An antibody Fv against a Streptomyces TOBE domain protein

The starting design is an antibody Fv, modelled against a TOBE domain-containing protein from Streptomyces radicis.

Target: MSYGVARTGNGWHITALNGVGVGQLVLDDRIRLRVGSHEIELRPPGAELVEGAVEGAGEGAAVAVELGMAPGLLRRVVAGVRVLDEGVLRVGFADGARLAAPSAAERVAWSLAVRGTAFFAPRPGGGLTVRLLN

Starting design: VH: QVQLQESGPGLVKPSETLSLTCTVSGSTLDWYDFHWVRQPPGKGLEGLGVIFDDGDTYYNSALMSRVTISKDNSKSQVSLKMSSLTAADTAVYYCARSLGDGVLRVWGQGTTVTVSS VL: DIQMTQSPSSLSASLGDRVTISCSASQGISNLLNWYQQKPDGTVKLLIYYAKYLQSGVPSRFSGSGSGTDYTLTISSLQPEDIATYYCQQSYEYIVTFGGGTKLEIK

Backbone model:
Amino acid sequence: MSYGVARTGNGWHITALNGVGVGQLVLDDRIRLRVGSHEIELRPPGAELVEGAVEGAGEGAAVAVELGMAPGLLRRVVAGVRVLDEGVLRVGFADGARLAAPSAAERVAWSLAVRGTAFFAPRPGGGLTVRLLN
Amino acid sequence: QVQLQESGPGLVKPSETLSLTCTVSGSTLDWYDFHWVRQPPGKGLEGLGVIFDDGDTYYNSALMSRVTISKDNSKSQVSLKMSSLTAADTAVYYCARSLGDGVLRVWGQGTTVTVSS
Amino acid sequence: DIQMTQSPSSLSASLGDRVTISCSASQGISNLLNWYQQKPDGTVKLLIYYAKYLQSGVPSRFSGSGSGTDYTLTISSLQPEDIATYYCQQSYEYIVTFGGGTKLEIK
């Protein structure tokens, strides 16, 4: 599983979640997506979801990822995850939807736990905290 | 509506360099990875390599000394160069798009390249 | 590299038959196995991704199953438009590899 998390030129490529559905949501003051044994945490506001491009219209409008819309993420299958050095999380879904969570100026806006392997979180104001396990 | 279209020379001589272009319409290149895949006559599909959204490239180990994949985000184009061509490189060449997971959800129509004297 | 072994290499069946195509990987690939249809004109389309999910617009007579190293594509009732060559492909590694293909013909 070491290649489930790989350094790239501008961040990290996370393949450990590929093909795994969002099996559980835990909703309180944050949105936690359980993807197998892995977890994506979003702390609104900031994250946005864009549905895939349609003929003649380009990409769909960005929709804020808030507690009220979070149930719409259940059962979506993760197709690609990237973590950028400037503190942006990108999650692609198999249905073509794309979720982006930027860093926030004064708080930790998201985190990604790849069980047994790595933990990622943005630094407030930009940048990335990476903790590699084992 | 997203379309990928390969273009390039149909006939190339041995020892020359092949240059192919995949033009993407209906989308920018952002977020996506692009693969080149070929198929020699009467044979199966062979992955040549991938260029990631950030420009990093990975190549089939059997071909990596001869293959270069690049892209131009402003023109929405992905390119393949292959040096030192032989008759064994005669094939239909496809480009295909993924979301970073290697699932090739959108394919071009393919372009035929013949390597012959 | 992960080798993908596909069988049979060709298959002849009657309309309405249930058709099964097998694909085996040289190592476990964690259900990161995809199926493609290539029509005689060379057009390639994704059918099944991650072993079992049906791509949008693909008829429900297509299904996929398997785990670990062994995977199967099934066509529940063969139709005339299913004449094609079928390929499995692993996406477990950055460099994707394909099975050798199964050419499907109608008797």
């Amino acid at each position: 599983m070491s290649y489930g998390v790989a350094r790239t030129g501008n961040g990290w490529h996370i393949t450990a979640l590929n093909g795994v559905g969002v099996g559980q949501l835990v909703l309180d003051d944050r949105i936690r997506l359980r993807v197998g044994s892995h977890e994506i945490e979003l702390r609104p506001p900031g994250a946005e979801l864009v549905e895939g491009a349609v003929e003649g219209a380009g990409e769909g409008a960005a929709v804020a990822v808030e507690l009220g819309m979070a149930p719409g993420l259940l059962r979506r299958v993760v197709a690609g995850v990237r973590v950028l050095d400037e503190g942006v999380l990108r999650v692609g879904f198999a249905d073509g939807a794309r979720l982006a969570a930027p860093s926030a100026a004064e708080r930790v806006a998201w985190s990604l736990a790849v069980r047994g392997t790595a933990f990622f979180a943005p630094r407030p104001g930009g940048g990335l905290t990476v903790r590699l396990l084992n | 509506q997203v379309q990928l279209q390969e273009s390039g020379p149909g006939l190339v001589k041995p020892s020359e360099t092949l240059s192919l272009t995949c033009t993407v319409s209906g989308s920018t290149l952002d977020w996506y990875d692009f693969h080149w895949v070929r198929q020699p006559p009467g044979k199966g599909l062979e992955g040549l390599g991938v260029i990631f959204d950030d420009g990093d490239t990975y190549y089939n180990s059997a071909l990596m000394s001869r293959v270069t994949i690049s892209k131009d985000n402003s023109k929405s184009q992905v390119s393949l160069k292959m040096s030192s061509l032989t008759a064994a490189d005669t094939a239909v060449y496809y480009c295909a798009r993924s979301l970073g997971d290697g699932v090739l959800r959108v394919w071009g129509q393919g372009t035929t390249v013949t390597v012959s004297s | 590299d992960i080798q993908m072994t596909q069988s049979p290499s060709s298959l002849s069946a009657s309309l309405g038959d249930r058709v099964t195509i097998s694909c085996s990987a040289s190592q476990g690939i964690s259900n990161l196995l995809n199926w493609y249809q290539q029509k005689p004109d060379g057009t390639v389309k994704l059918l099944i991704y991650y072993a079992k999910y049906l791509q949008s617009g693909v008829p429900s007579r297509f299904s996929g199953s398997g785990s670990g190293t062994d995977y199967t594509l099934t066509i529940s009732s063969l139709q005339p438009e299913d004449i094609a060559t079928y390929y499995c492909q692993q996406s477990y590694e950055y460099i994707v590899t394909f099975g050798g293909g199964t050419k499907l013909e109608i008797k």

Residues are numbered sequentially along each chain, not by an antibody scheme. Every structure here is predicted, and every change in binding is a computer model's judgment rather than a measurement.

The heavy chain meets the target's arginines with aspartates: Asp30 pairs with Arg90, Asp33 with Arg82, and Asp53 with both. Heavy Trp31 lies against target Arg90, Val91, Arg98 and Leu99, while heavy Leu99 and Asp101 in CDR-H3 rest on Ala79. The light chain contributes mostly tyrosines, with Tyr50 and Tyr53 on target Val77, Tyr49 on Ala94 and Tyr92 on Tyr3. Each variant is made from the baseline, the best design so far, and compared with it.

1. What does light Tyr94Arg do in CDR-L3? Predicted affinity falls. The tyrosine only grazes target Ala6, His13 and Thr15, and the arginine just as lightly touches Ala6, Arg7 and His13. Bringing a positive charge near Arg7, with no firm contact in return, may be the cost. Tyr94 stays.

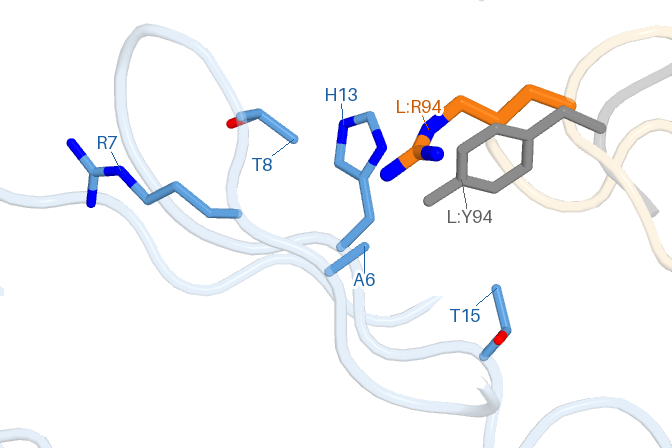
Light Tyr94Arg near target Ala6, Arg7, His13 and Thr15, with the old side chain in gray, the new one in orange and the target's residues in blue. In every panel, a dashed line is a polar contact in that particular model; only those that persist from model to model count as bonds in the text.

2. How does light Tyr92Phe, in the same loop, compare? The calculation finds little to choose between them. Either ring sits against target Tyr3, so the hydroxyl seems dispensable. Elsewhere, heavy Gln1 loses touch with target Gly56. The baseline is unchanged.

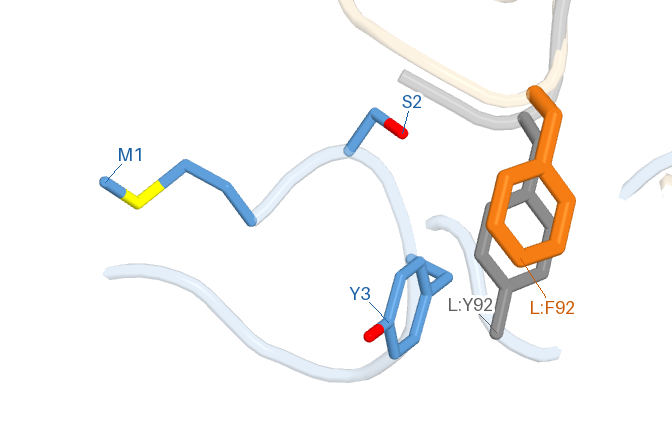
Light Tyr92Phe beside target Met1, Ser2 and Tyr3.

3. What follows from heavy Asp56Asn/Leu99Ser? The variant is a far poorer predicted binder. Asp56 in CDR-H2 hydrogen-bonds to the backbone of target Gly9, whereas asparagine merely brushes Thr8 and Gly9. Leu99 fits against Ala79 and Arg98, whereas the small, polar serine hardly reaches Ala79 and Gly80. Losing either the hydrogen bond or the nonpolar bulk could matter, and the pair cannot tell us which. Both mutations are dropped.

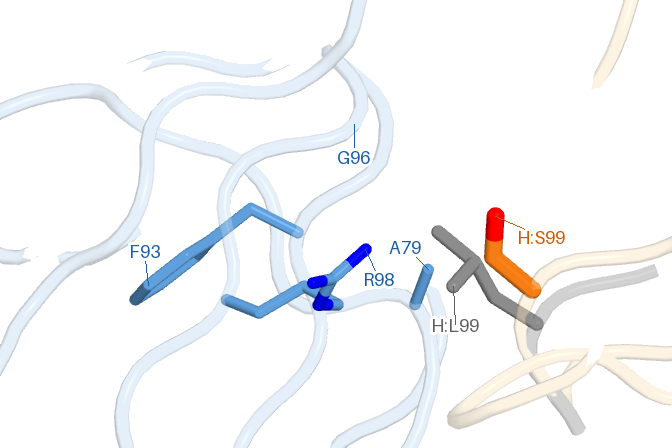
Heavy Leu99Ser with target Ala79, Phe93, Gly96 and Arg98.

4. And if heavy Arg105Ile comes together with light Tyr50Asp? The calculation strongly disfavors the combination. Arg105 in CDR-H3 only skims target Ala79 and Ala94, while Tyr50 in CDR-L2 covers Gly19 and Val77. The model cannot place the variant with confidence, so there are no new contacts to read. Trading a ring for a charge over that nonpolar patch is a plausible cause, though the heavy mutation may share the blame. Neither is kept.

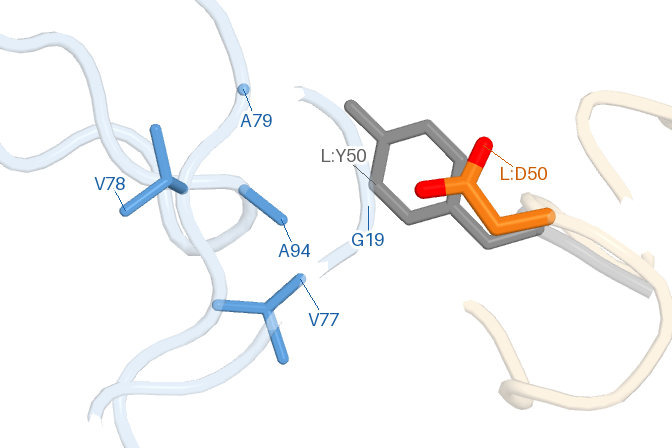
Light Tyr50Asp, with the variant laid onto the earlier design's pose, near target Gly19, Val77, Ala79 and Ala94.

5. What happens with light Ser30Arg in CDR-L1? This variant is more likely to bind, by the model. Serine has no consistent contact with the target, but arginine reaches Tyr3 and lies against it, as suits a long side chain with a flat, positive tip meeting an aromatic ring. Heavy Gly100 also gains a backbone hydrogen bond to target His13, and light Tyr94 settles against that histidine, so the benefit may be spread out. This becomes the baseline.

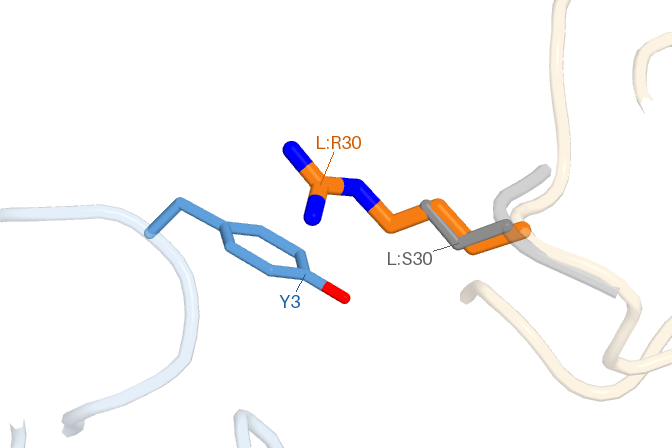
Light Ser30Arg and target Tyr3.

6. Where does heavy Phe52His, in CDR-H2, leave us? Predicted affinity is about level. Phenylalanine rests on target His13, while the smaller, more polar histidine only brushes His13 and Arg82. That close packing apparently contributes little, and the baseline stands.

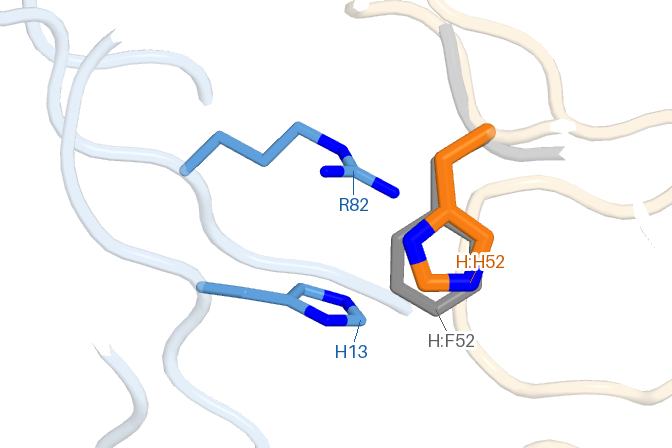
Heavy Phe52His near target His13 and Arg82.

7. What about heavy Phe52Met? Again the calculation shows no real preference. The flexible methionine gives up the ring's packing on target His13 and makes only glancing contact with it and Arg82. Hydrogen bonds appear from heavy Arg105 to the backbone of target Ala94 and from light Arg30 to Tyr3, with no net gain. Phe52 remains.

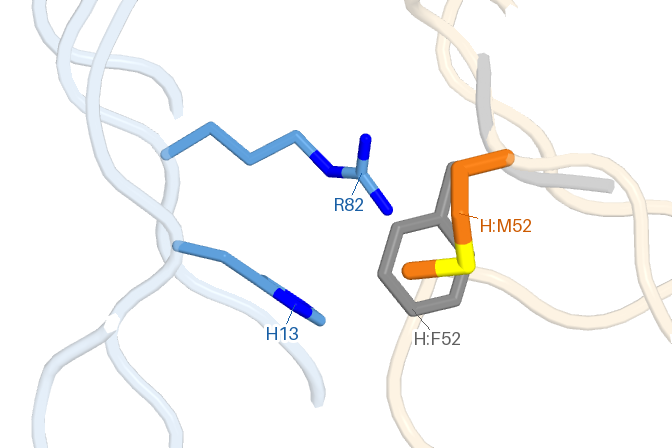
Heavy Phe52Met near target His13 and Arg82.

8. How does heavy Tyr58Glu fare alongside the reversion light Arg30Ser? The result is a poorer predicted binder. Neither residue at position 58 in CDR-H2 holds a steady contact, and serine scarcely reaches the target Tyr3 that arginine lay against. The bond from heavy Gly100 to His13 disappears, as does the salt bridge from heavy Asp30 to Arg90. Variant 5 points to the reversion as the likely cause, though the glutamate is not tested alone. The baseline is retained.

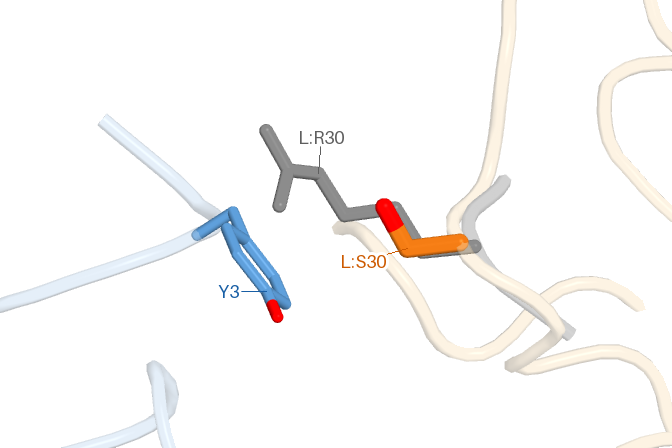
Light Arg30Ser and target Tyr3.

9. What comes of heavy Leu99Arg/Asp101Glu, both in CDR-H3? Predicted affinity drops. In the current baseline, Leu99 sits on target Gly92 and Asp101 on Ala79. The binder now shifts: arginine lies along Gly52, Ala53, Gly96 and Arg98 and hydrogen-bonds to the Ala53 backbone, while glutamate only skirts Ala79 and residues near Ala94.

Heavy Tyr32 gains a hydrogen bond to target Glu59, among other new contacts, but heavy Asp30 loses Arg90, Trp31 loses Val91 and Asp54 loses Thr8. The longer side chains may be displacing the binder from a better fit. Both are discarded.

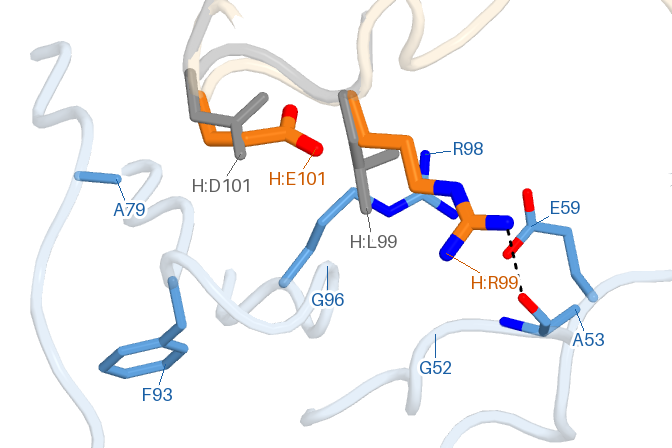
Heavy Leu99Arg/Asp101Glu, with the old binder laid onto the new pose, near target Gly52, Ala53, Ala79, Gly96 and Arg98.

10. Back in CDR-L3, what does light Tyr92Gln do? The variant is about as likely to bind, by the model. Glutamine only grazes target Tyr3, where tyrosine packed closely. Taken with the phenylalanine result, this suggests that the position is tolerant even of losing its ring. Tyr92 is left in place.

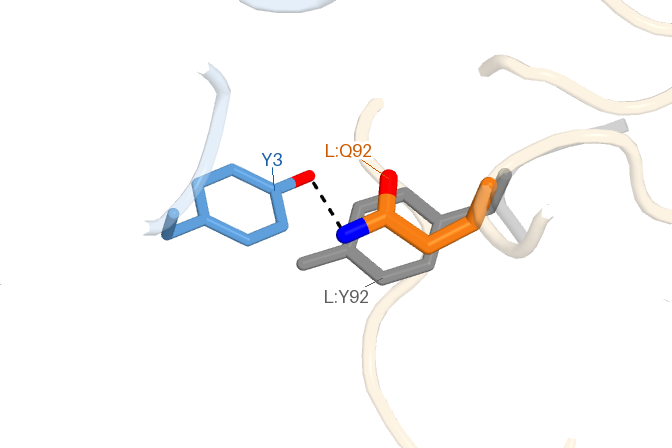
Light Tyr92Gln and target Tyr3.

11. How does a charge behave in CDR-H2, with heavy Phe52Asp? Predicted affinity hardly moves. Aspartate keeps the packing on target His13 and adds a hydrogen bond to it, and heavy Asp53 gains a salt bridge to Arg82. Against that, heavy Asp30 parts from Arg90, heavy Gly100 from His13 and light Arg30 from Tyr3. The gains and losses may cancel, and the baseline holds.

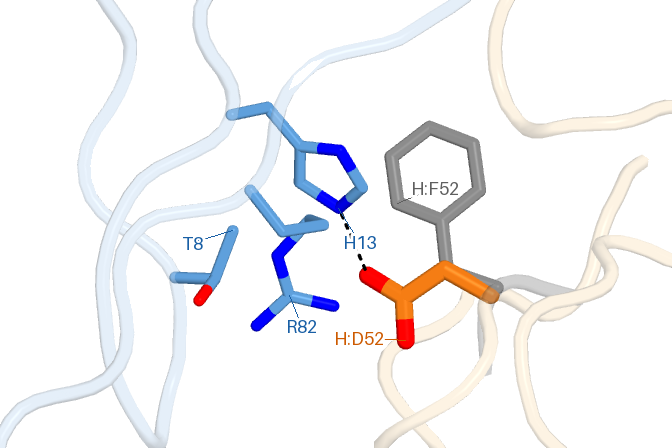
Heavy Phe52Asp with target Thr8, His13 and Arg82.

12. What is the effect of light Leu32His in CDR-L1? The calculation favors it. Leucine in this baseline only just reaches target Asn18, and histidine lightly touches Tyr3, Thr15 and Asn18. A polar ring may suit these neighbors better, but such faint contacts do not fully explain the result. Elsewhere, heavy Arg105 packs against target Ala94 and hydrogen-bonds to its backbone, while light Tyr50 slips off Val77. His32 joins Arg30 in the baseline.

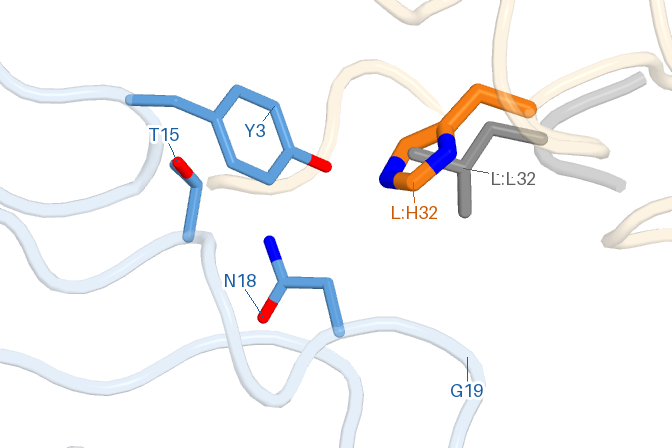
Light Leu32His among target Tyr3, Thr15, Asn18 and Gly19.

13. What does heavy Asp101Ser do to CDR-H3? Predicted affinity falls steeply. Both side chains rest on target Ala79, so the local contact offers no explanation. Heavy Asp33 loses its salt bridge to Arg82 and light Tyr50 moves from Asn18 to Val77, while light His32 gains a hydrogen bond to the Asn18 backbone and heavy Gln1 meets Gly56. Perhaps aspartate's charge and length together help position the loop, which would also fit the earlier paired result with glutamate. Asp101 stays.

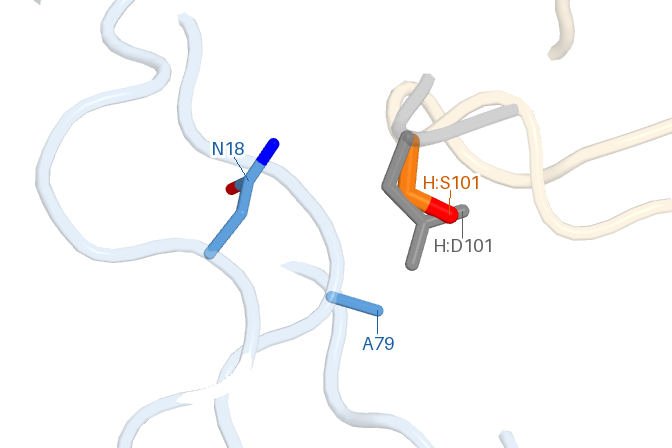
Heavy Asp101Ser beside target Asn18 and Ala79.

14. What happens when heavy Asp54Ser is combined with light Ile95Pro? The variant is a better predicted binder. Asp54 in CDR-H2 lies against target Asn10, while serine only brushes Thr8, Gly9 and Asn10. Position 95 in CDR-L3 has no lasting contact as either residue. Heavy Phe52 and Tyr58 now pack on target Met1, and heavy Asp56 on Thr8, although hydrogen bonds from heavy Arg105 to Ala94 and light Tyr94 to His13 are lost.

A smaller side chain may let CDR-H2 settle, or proline may stiffen CDR-L3, but their contributions cannot be separated. Both are carried forward.

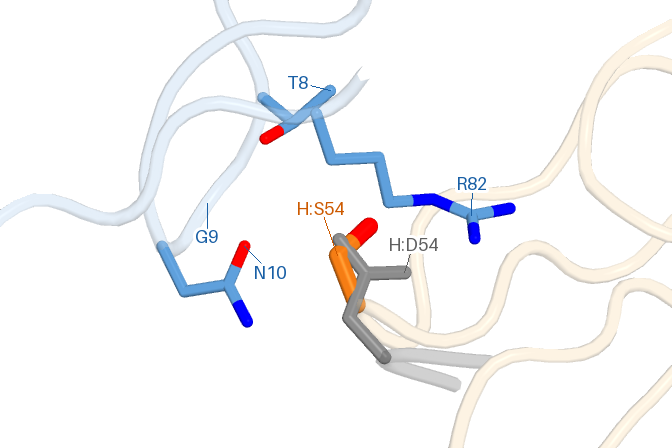
Heavy Asp54Ser near target Thr8, Gly9, Asn10 and Arg82.

The best design overall carries heavy Asp54Ser and light Ser30Arg/Leu32His/Ile95Pro. It is a far better predicted binder than the start, and its interface is modelled with confidence.

Final design: VH: QVQLQESGPGLVKPSETLSLTCTVSGSTLDWYDFHWVRQPPGKGLEGLGVIFDSGDTYYNSALMSRVTISKDNSKSQVSLKMSSLTAADTAVYYCARSLGDGVLRVWGQGTTVTVSS VL: DIQMTQSPSSLSASLGDRVTISCSASQGIRNHLNWYQQKPDGTVKLLIYYAKYLQSGVPSRFSGSGSGTDYTLTISSLQPEDIATYYCQQSYEYPVTFGGGTKLEIK

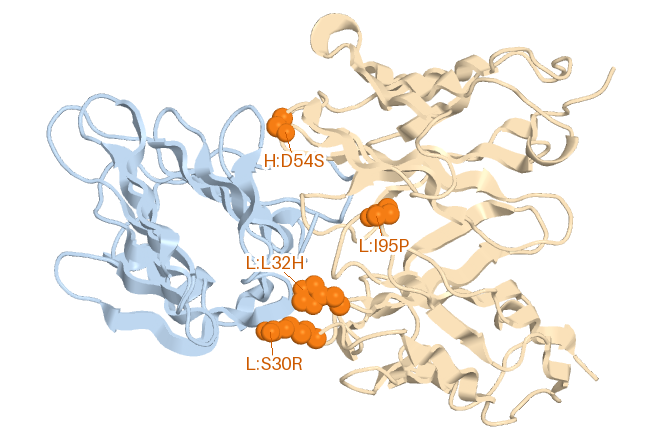
The whole final complex, with the target in pale blue, the binder in pale orange and the side chains that differ from the start as orange spheres.

So what does this target want from a binder? The predictions favor acidic side chains facing Arg82 and Arg90, supplied by heavy Asp30, Asp33 and Asp53, with the broad ring of heavy Trp31 against Arg90, Val91, Arg98 and Leu99. Light-chain tyrosines cover the patch around Gly19, Val77 and Ala94. These residues are read from the modelled interface, as none is mutated alone. Single mutations give firmer support to aspartate at heavy 101 over Ala79, arginine at light 30 against Tyr3, and histidine at light 32, which in the final design hydrogen-bonds to the Asn18 backbone. Heavy Ser54 and light Pro95 are favored as a pair, while heavy 52 and light 92 accept varied side chains.

The calculation disfavors arginine at light 94, near target Arg7, and serine at heavy 101. On the weaker evidence of paired mutations, it also argues for keeping heavy Asp56, Leu99 and Arg105 and light Tyr50, and against lengthening the CDR-H3 side chains at 99 and 101 together.